# Fitting an antibody to a helix and loop of a fungal BTB domain

A protein surface that mixes greasy and charged side chains poses two problems at once. A binder must cover the nonpolar patches closely enough to exclude water, yet give a partner to any polar group it buries. The surface considered here, a helix and its neighbouring loops on a BTB domain-containing protein from *Rhizophagus irregularis*, is of this kind. The binder is an antibody Fv with a heavy and a light chain. Computation, not experiment, supplies every structure and every reported effect on binding.

Target sequence: MYTGRVKDVLTDLEEWIDLLYGSSRFIIPFLIQKCEKSISKYVNNDNVEEITKIATDCGAEQLLRYCQKLESKNRDALYLLDI

Starting design: VH: EVQLVESGGGLIQPGGSLRLSCAASGLTSFGSVWSWVRQAPGKGLEWVSVILGGSYTGYADSVKGRFTISRDNSKNTLYLQMNSLRAEDTAVYYCARAYKHDESWGQGTLVTVSS VL: DIQMTQSPSSLSASVGDRVTITCQASQDISKYLNWYQQKPGKAPKLLIYDATSLQTGVPSRFSGSGSGTDFTFTISSLQPEDIATYYCQQVNNGVPTFGQGTRLEIK

Here is the predicted structure of the unmutated complex.
Amino acid sequence: MYTGRVKDVLTDLEEWIDLLYGSSRFIIPFLIQKCEKSISKYVNNDNVEEITKIATDCGAEQLLRYCQKLESKNRDALYLLDI
Amino acid sequence: EVQLVESGGGLIQPGGSLRLSCAASGLTSFGSVWSWVRQAPGKGLEWVSVILGGSYTGYADSVKGRFTISRDNSKNTLYLQMNSLRAEDTAVYYCARAYKHDESWGQGTLVTVSS
Amino acid sequence: DIQMTQSPSSLSASVGDRVTITCQASQDISKYLNWYQQKPGKAPKLLIYDATSLQTGVPSRFSGSGSGTDFTFTISSLQPEDIATYYCQQVNNGVPTFGQGTRLEIK
């Protein structure tokens, strides 16, 4: 098993996402906030579109705003390269 | 398809202990909401316990301190350790799993607490 | 704890009838209410979540409405296979609780 560090990161993210879904189903506000904070640390250009969908499904407003900011910043960077 | 099979029920005297198991197959995610729900003969549904993500747990007041929910991810198995059993714990015990909007239930295992 | 009160406790209706079951919460639970169907000797089956959302594979004759404290479950045209006990369940915060159930029979 040579993907331990990468596997551990992916396992941690999926665990937080599943906990977010569970927290949103039971409406546990402090746990939702904890999940949002932890998930935001894994957000990157490769997964931001998927995580935006997850945040929308769960009503995770802080995570959604974070993802939307990142997507907007990436669009601005693309326009700067067009010069 | 997710399938859940409960086991470990049976006849026990008051004050005794039992451990229920819920074996899961067809899982695509390990982080889910797992619950135990019970139903006394001829009665309605009563939530017993929940485990979220393998670390956050909750219990109904009627079982708090006597029952412990746990999960073994390597075996895809949910447990309910039931100690200090009472006659009012007599019920069919269902395990249930929720992930996103999907929900699966086992067929239940009967626990009878009687002298 | 949030108490859930269902009405009626039992109901008889004919095939094709419109059936309505109500559920009242002891405090505001927003939209966080589920409806379950349980046939004798079987595990409960989720029909409706978030008060109004139909679970995948559930026939469109089932519907739910309401928010806050007053919720309604409707079968628009009763079918023979709908004989069951129906439960509401709140999942708004902390301990989930079920209503006492409504037993539905066909005349």

Numbering is sequential along each chain, and antibody residues are marked heavy or light. At the outset, heavy V33, heavy V50 and light P96 surround target F26, while heavy L52 rests on target G22. Heavy Y56 covers target I28 and L31, and light Y32 meets target I27. The backbone of heavy G31 hydrogen-bonds to target D18, and heavy E103 forms a salt bridge with target R25. Each round modifies the parent sequence, meaning the best design so far.

## 1. Heavy 33 and 56, light 96

Against the target, the variant with heavy V33->Q, heavy Y56->W and light P96->L is predicted to perform better than the parent sequence. Each new side chain keeps its predecessor's partners: glutamine lies on target G22 and F26, tryptophan on I28 and L31, and leucine on F26. Heavy L52 and light V91 now also reach target F26, although heavy G31 loses its hydrogen bond. Fuller burial of the nonpolar patch plausibly explains the gain, which cannot be assigned to one change. All three are carried forward.

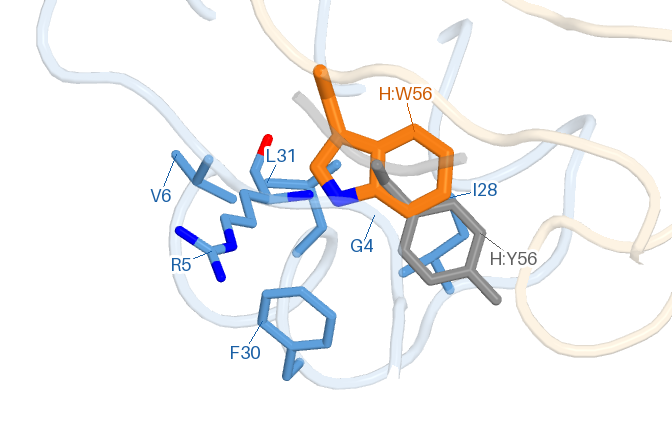
Heavy Y56->W near target I28 and L31, with the old side chain in gray, the new one in orange and target residues in blue. Dashes in these pictures mark polar contacts in a single prediction; the description keeps to bonds found in a majority of the models.

## 2. Heavy 101, light 93 and 96

If heavy H101->P, light N93->D and light L96->R are tested together, they should come out far behind the parent sequence. No reliable pose emerges, so only the old contacts offer clues. Heavy H101 grazes target R25, light N93 pairs backbone to backbone with target I27, and light L96 lies against target F26. Arginine may put a charge where that ring needs nonpolar cover, and proline may distort CDR-H3. The changes are dropped.

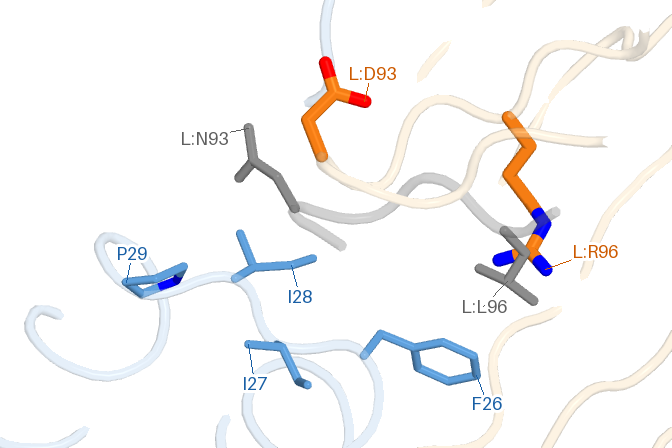
Light N93->D and light L96->R beside target F26, I27 and I28.

## 3. Heavy 98, 99 and 103

Combining heavy A98->Q, heavy Y99->N and heavy E103->L makes predicted binding weaker. Glutamine retains alanine's contact with target R25 and adds a hydrogen bond, but leucine cannot maintain the salt bridge to that arginine. Heavy 99 has no stable contact in either form. The neutral hydrogen bond may be poor compensation for the ion pair, and the parent sequence stands.

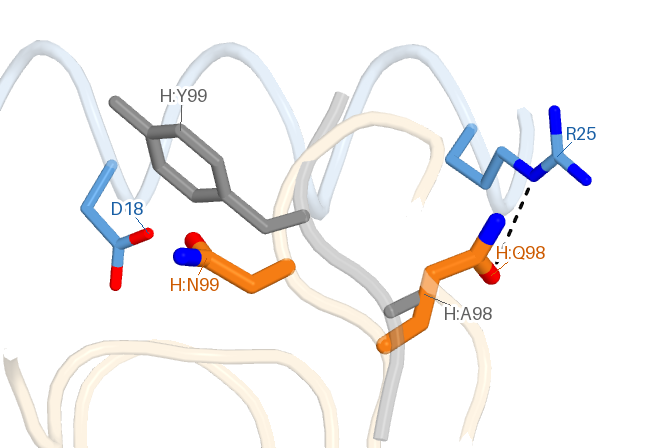
Heavy A98->Q and heavy Y99->N, shown with target D18 and R25.

## 4. Heavy 33, 56 and 101

In terms of modelled binding, heavy Q33->V, heavy W56->P and heavy H101->G make the binder far inferior to the parent sequence. The variant cannot be placed with confidence. Valine already served at heavy 33 in the starting design, so suspicion falls more on proline, which removes the broad ring covering target I28 and L31. Glycine could also loosen CDR-H3. None of these changes is kept.

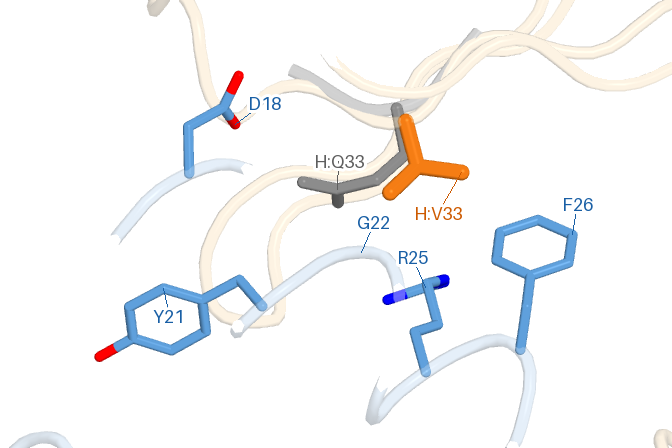
Heavy Q33->V, superimposed on the parent pose, near target G22 and F26.

## 5. Heavy 52, 98 and 101

The variant carrying heavy L52->F, heavy A98->Y and heavy H101->D is expected to outperform the parent sequence. Where leucine reaches only target G22 and F26, phenylalanine also meets L19, S23, I28 and L31. Because target G22 has no side chain, it presumably leaves room for a flat ring to settle against the helix. Tyrosine at heavy 98 spans target R25 and F26, while aspartate at heavy 101 makes no lasting contact.

Heavy Q33 gains a hydrogen bond to target R25 as heavy E103 loses its salt bridge, so the ion pair appears dispensable in this setting. The variant becomes the parent sequence.

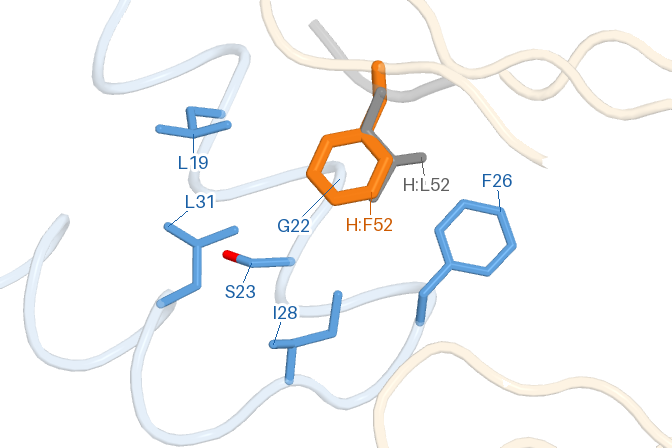
Heavy L52->F among target L19, G22, S23, F26, I28 and L31, with the earlier binder superimposed on the new pose.

## 6. Heavy 54, light 32

With heavy G54->S and light Y32->L, the binder should fall far behind the parent sequence. Serine loses glycine's glancing contact with target D18, while leucine still touches target I27. The antibody shifts, and the backbone of heavy S32 loses a hydrogen bond to target D18. CDR-H2 may need glycine's conformational freedom, or leucine may cover less than tyrosine. The contacts do not settle which, and both changes are discarded.

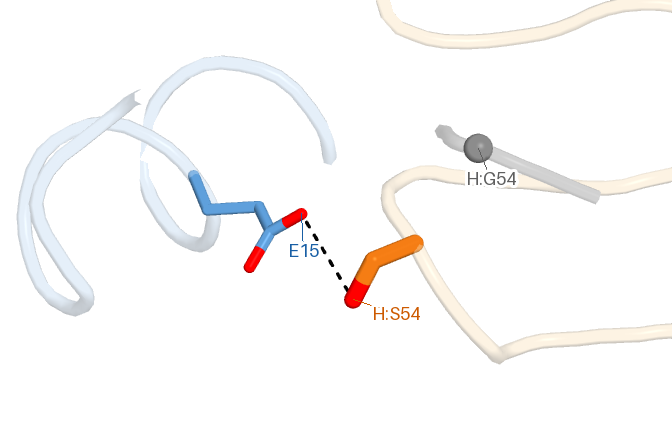
Heavy G54->S, shown with target E15.

## 7. Heavy 30 and 52, light 94

Together, heavy F30->M, heavy F52->L and light G94->S make computed binding much weaker. No dependable pose is found. In the parent sequence, heavy F30 touches target L10, heavy F52 sits between helix and loop, and light G94 forms a backbone hydrogen bond with target F26. Losing two rings probably thins the packing, and serine may disfavor the backbone shape behind that bond. The parent sequence is retained.

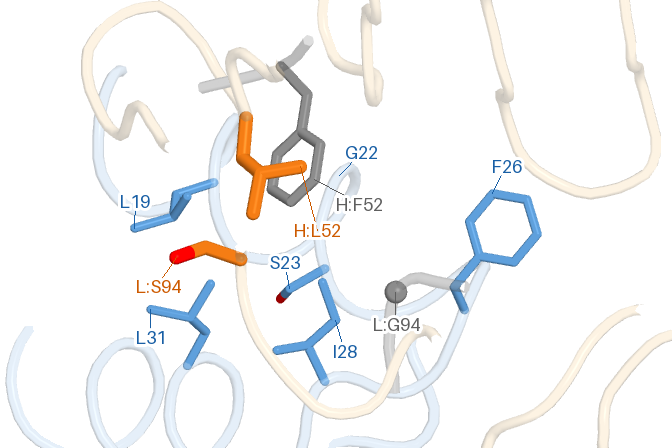
Heavy F52->L and light G94->S around target G22, F26 and I28.

## 8. Heavy 27 and 53, light 93

As a predicted binder, the variant with heavy L27->F, heavy G53->L and light N93->D is inferior to the parent sequence. Heavy 27 stays out of steady contact, and aspartate at light 93 preserves the backbone bond to target I27. Leucine at heavy 53 presses on target E15, whereas glycine only brushes D18 and L19.

The pose moves. Heavy W47 and heavy W56 reach target Y2 and R5, respectively. Heavy Q33 gives up target R25 and F26 for the backbone of D18, and heavy S32 loses its bond to D18. Bulk at heavy 53 may lever the antibody off its central contacts. The changes are set aside.

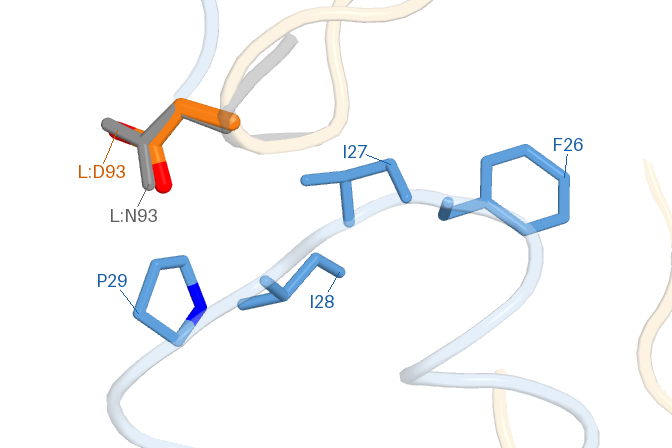
Light N93->D beside target I27, with the earlier binder superimposed on the new pose.

## 9. Heavy 32 and 100

Against the target, the heavy S32->V and heavy K100->M variant is predicted to do better than the parent sequence. Methionine keeps lysine's backbone hydrogen bond to target R25 and adds packing on Y21, plausibly because an uncharged chain suits an aromatic ring next to an arginine. Valine only skims target D18, but heavy G31 takes over the backbone bond that serine made, and heavy F30 extends onto target I17 and D18. This suggests that CDR-H1 seats more closely. Both changes enter the parent sequence.

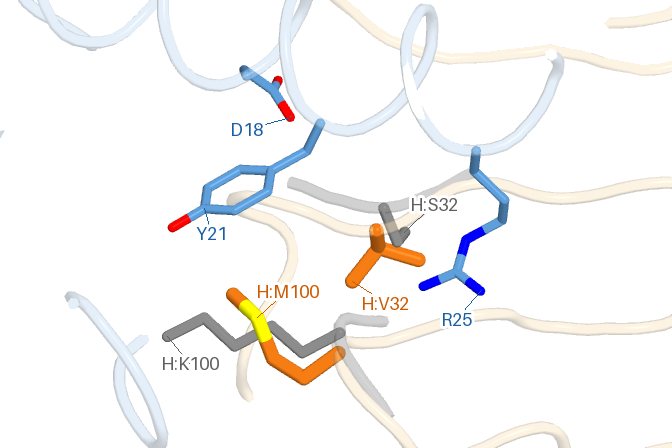
Heavy S32->V and heavy K100->M with target D18, Y21 and R25.

## 10. Heavy 30 and 53, light 32

If tested, the combination of heavy F30->S, heavy G53->Y and light Y32->W should finish far behind the parent sequence. Serine trades packing across target Y2, L10, E14, I17 and D18 for a hydrogen bond to D18. Tyrosine at heavy 53 spreads over target L10, E15, D18 and L19, and tryptophan at light 32 stays on target I27. The antibody is displaced, bringing heavy W56 to target Y2, G4 and R5 and breaking the bond from heavy G31. As in round 8, enlarging heavy 53 accompanies new contacts in a seemingly poorer orientation. Nothing is adopted.

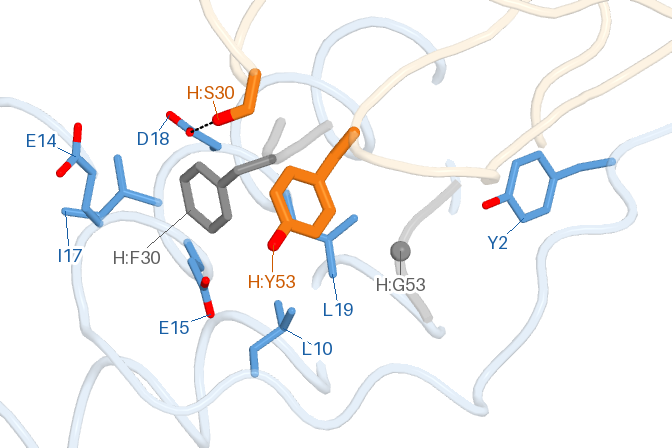
Heavy F30->S and heavy G53->Y near target L10, E14, E15, I17 and D18.

## 11. Heavy 98 and 99, light 91

Heavy Y98->F, heavy Y99->T and light V91->L make predicted binding far weaker. Phenylalanine still covers target R25 and F26, and heavy 99 remains marginal. Leucine at light 91 keeps target F26 but loses I27. Heavy Q33 and heavy M100 both lose their hydrogen bonds to target R25, and heavy F30 leaves target L10. The heavy E103 salt bridge returns, apparently without compensating. These modest substitutions may disturb the fit around the arginine, and they are not retained.

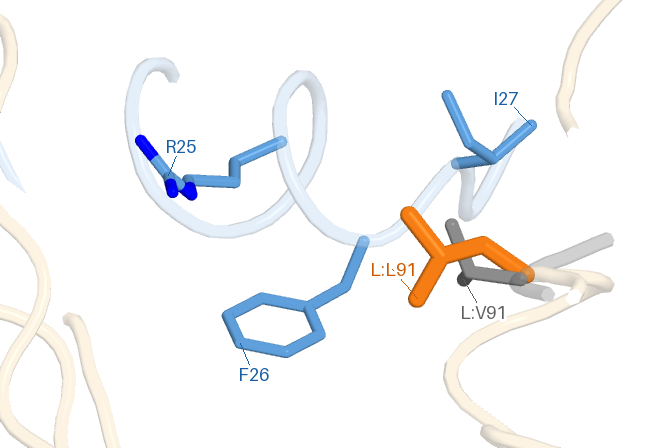
Light V91->L beside target R25, F26 and I27.

## 12. Heavy 52, 98 and 100

Introducing heavy F52->Q, heavy Y98->W and heavy M100->D presumably leaves the binder far inferior to the parent sequence in modelled binding. No credible complex results. Polar groups replace the nonpolar side chains lying on target G22 and Y21, and would be costly to strip of water. Tryptophan might also crowd target R25 and F26. The parent sequence stays.

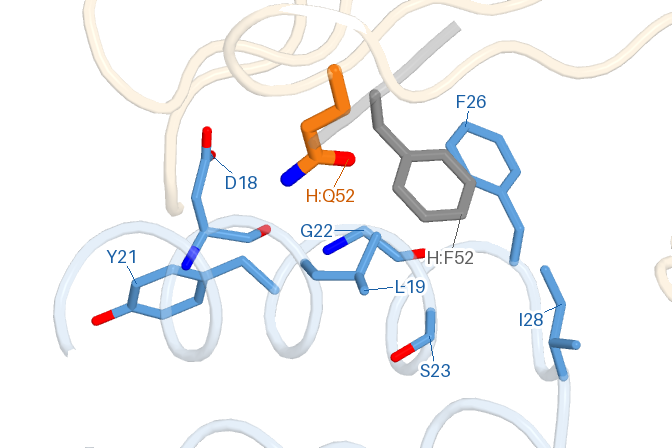
Heavy F52->Q, superimposed on the parent pose, near target L19, G22, F26 and I28.

## 13. Heavy 28, 30 and 33

The variant with heavy T28->S, heavy F30->D and heavy Q33->K is expected to perform far worse than the parent sequence. Its placement is unresolved. Heavy T28 has no steady contact to lose, but aspartate at heavy 30 would face the acidic target E14 and D18, and lysine at heavy 33 would approach target R25. Repulsion between like charges is a reasonable inference at both sites, and the changes are dropped.

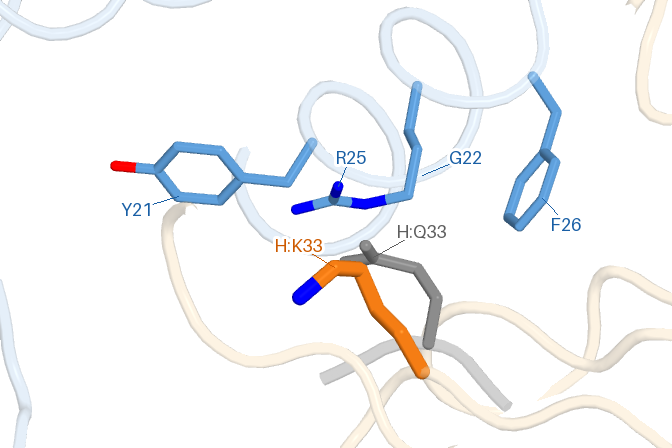
Heavy Q33->K, superimposed on the parent pose, beside target G22, R25 and F26.

## 14. Heavy 31 and 52, light 94

Tested together, heavy G31->A, heavy F52->Y and light G94->F should trail the parent sequence by a wide margin. The prediction offers no trustworthy pose. Both glycines make backbone hydrogen bonds in the parent sequence, heavy G31 to target D18 and light G94 to target F26, and side chains could obstruct them. Tyrosine may also force a hydroxyl into the snug site occupied by heavy F52. None is carried forward.

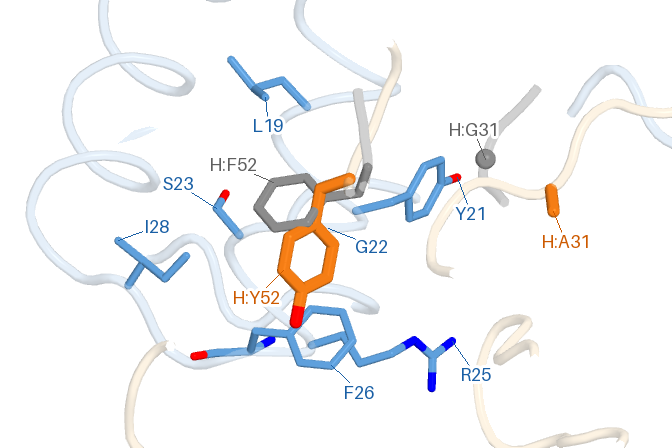
Heavy G31->A and heavy F52->Y, superimposed on the parent pose, near target L19, G22, S23 and F26.

## 15. Heavy 52 and 98, light 96

Heavy F52->L, heavy Y98->A and light L96->A make computed binding much weaker. Leucine retreats to target G22 and F26, while the alanines at heavy 98 and light 96 scarcely reach target R25 and F26, respectively. The pose shifts, and heavy F30 loses target E14, I17 and D18, although light N93 gains a backbone bond to target F26. Shrinking three side chains around that ring probably loosens the whole interface. The parent sequence is unchanged.

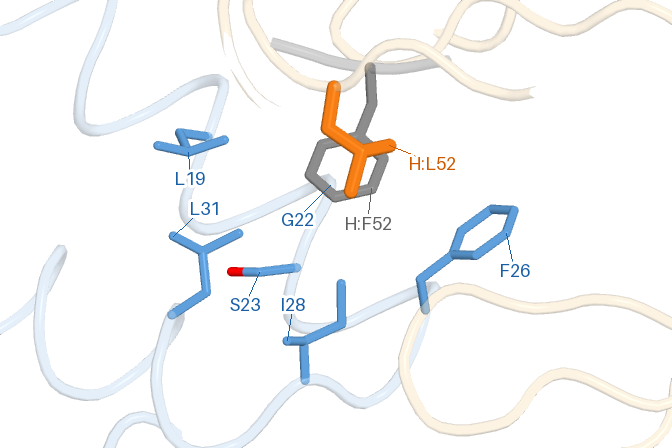
Heavy F52->L among target L19, G22, S23, F26, I28 and L31.

## What the target asks of a binder

The best design comes from round 9 and includes the changes of rounds 1 and 5. It is predicted to bind far better than the starting design, with a confidently modelled interface.

Final design: VH: EVQLVESGGGLIQPGGSLRLSCAASGLTSFGVQWSWVRQAPGKGLEWVSVIFGGSWTGYADSVKGRFTISRDNSKNTLYLQMNSLRAEDTAVYYCARYYMDDESWGQGTLVTVSS VL: DIQMTQSPSSLSASVGDRVTITCQASQDISKYLNWYQQKPGKAPKLLIYDATSLQTGVPSRFSGSGSGTDFTFTISSLQPEDIATYYCQQVNNGVLTFGQGTRLEIK

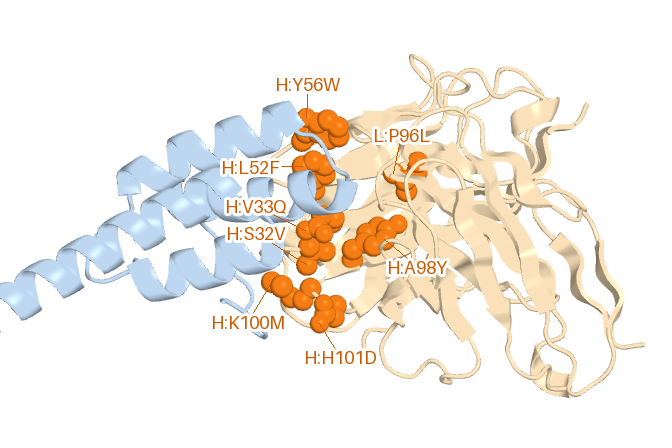
The final complex, with the target in pale blue, the binder in pale orange and side chains that differ from the start as orange spheres.

Because changes always come in groups, individual preferences remain inferences. Chiefly, the predictions favor enclosing target F26 with heavy Q33, V50, F52 and Y98 and light V91 and L96. They favor aromatic rings on the surrounding surface: phenylalanine at heavy 52 over target G22, tryptophan at heavy 56 over target I28 and L31, phenylalanine at heavy 30 near target L10 and I17, and tyrosine at light 32 on target I27. Methionine at heavy 100 suits target Y21.

Among polar contacts, the favored arrangement meets target R25 with heavy Q33, the ring of heavy Y98 and the backbone of heavy M100, without needing a salt bridge. It also preserves backbone hydrogen bonds from heavy G31 to target D18, light G94 to target F26 and light N93 to target I27.

The predictions disfavor replacing the glycines at heavy 31, 53 and 54 or light 94, shrinking the side chains around target F26, and placing charge on the nonpolar patch or beside a like charge. Added contacts seem of little value when they draw the antibody away from this arrangement.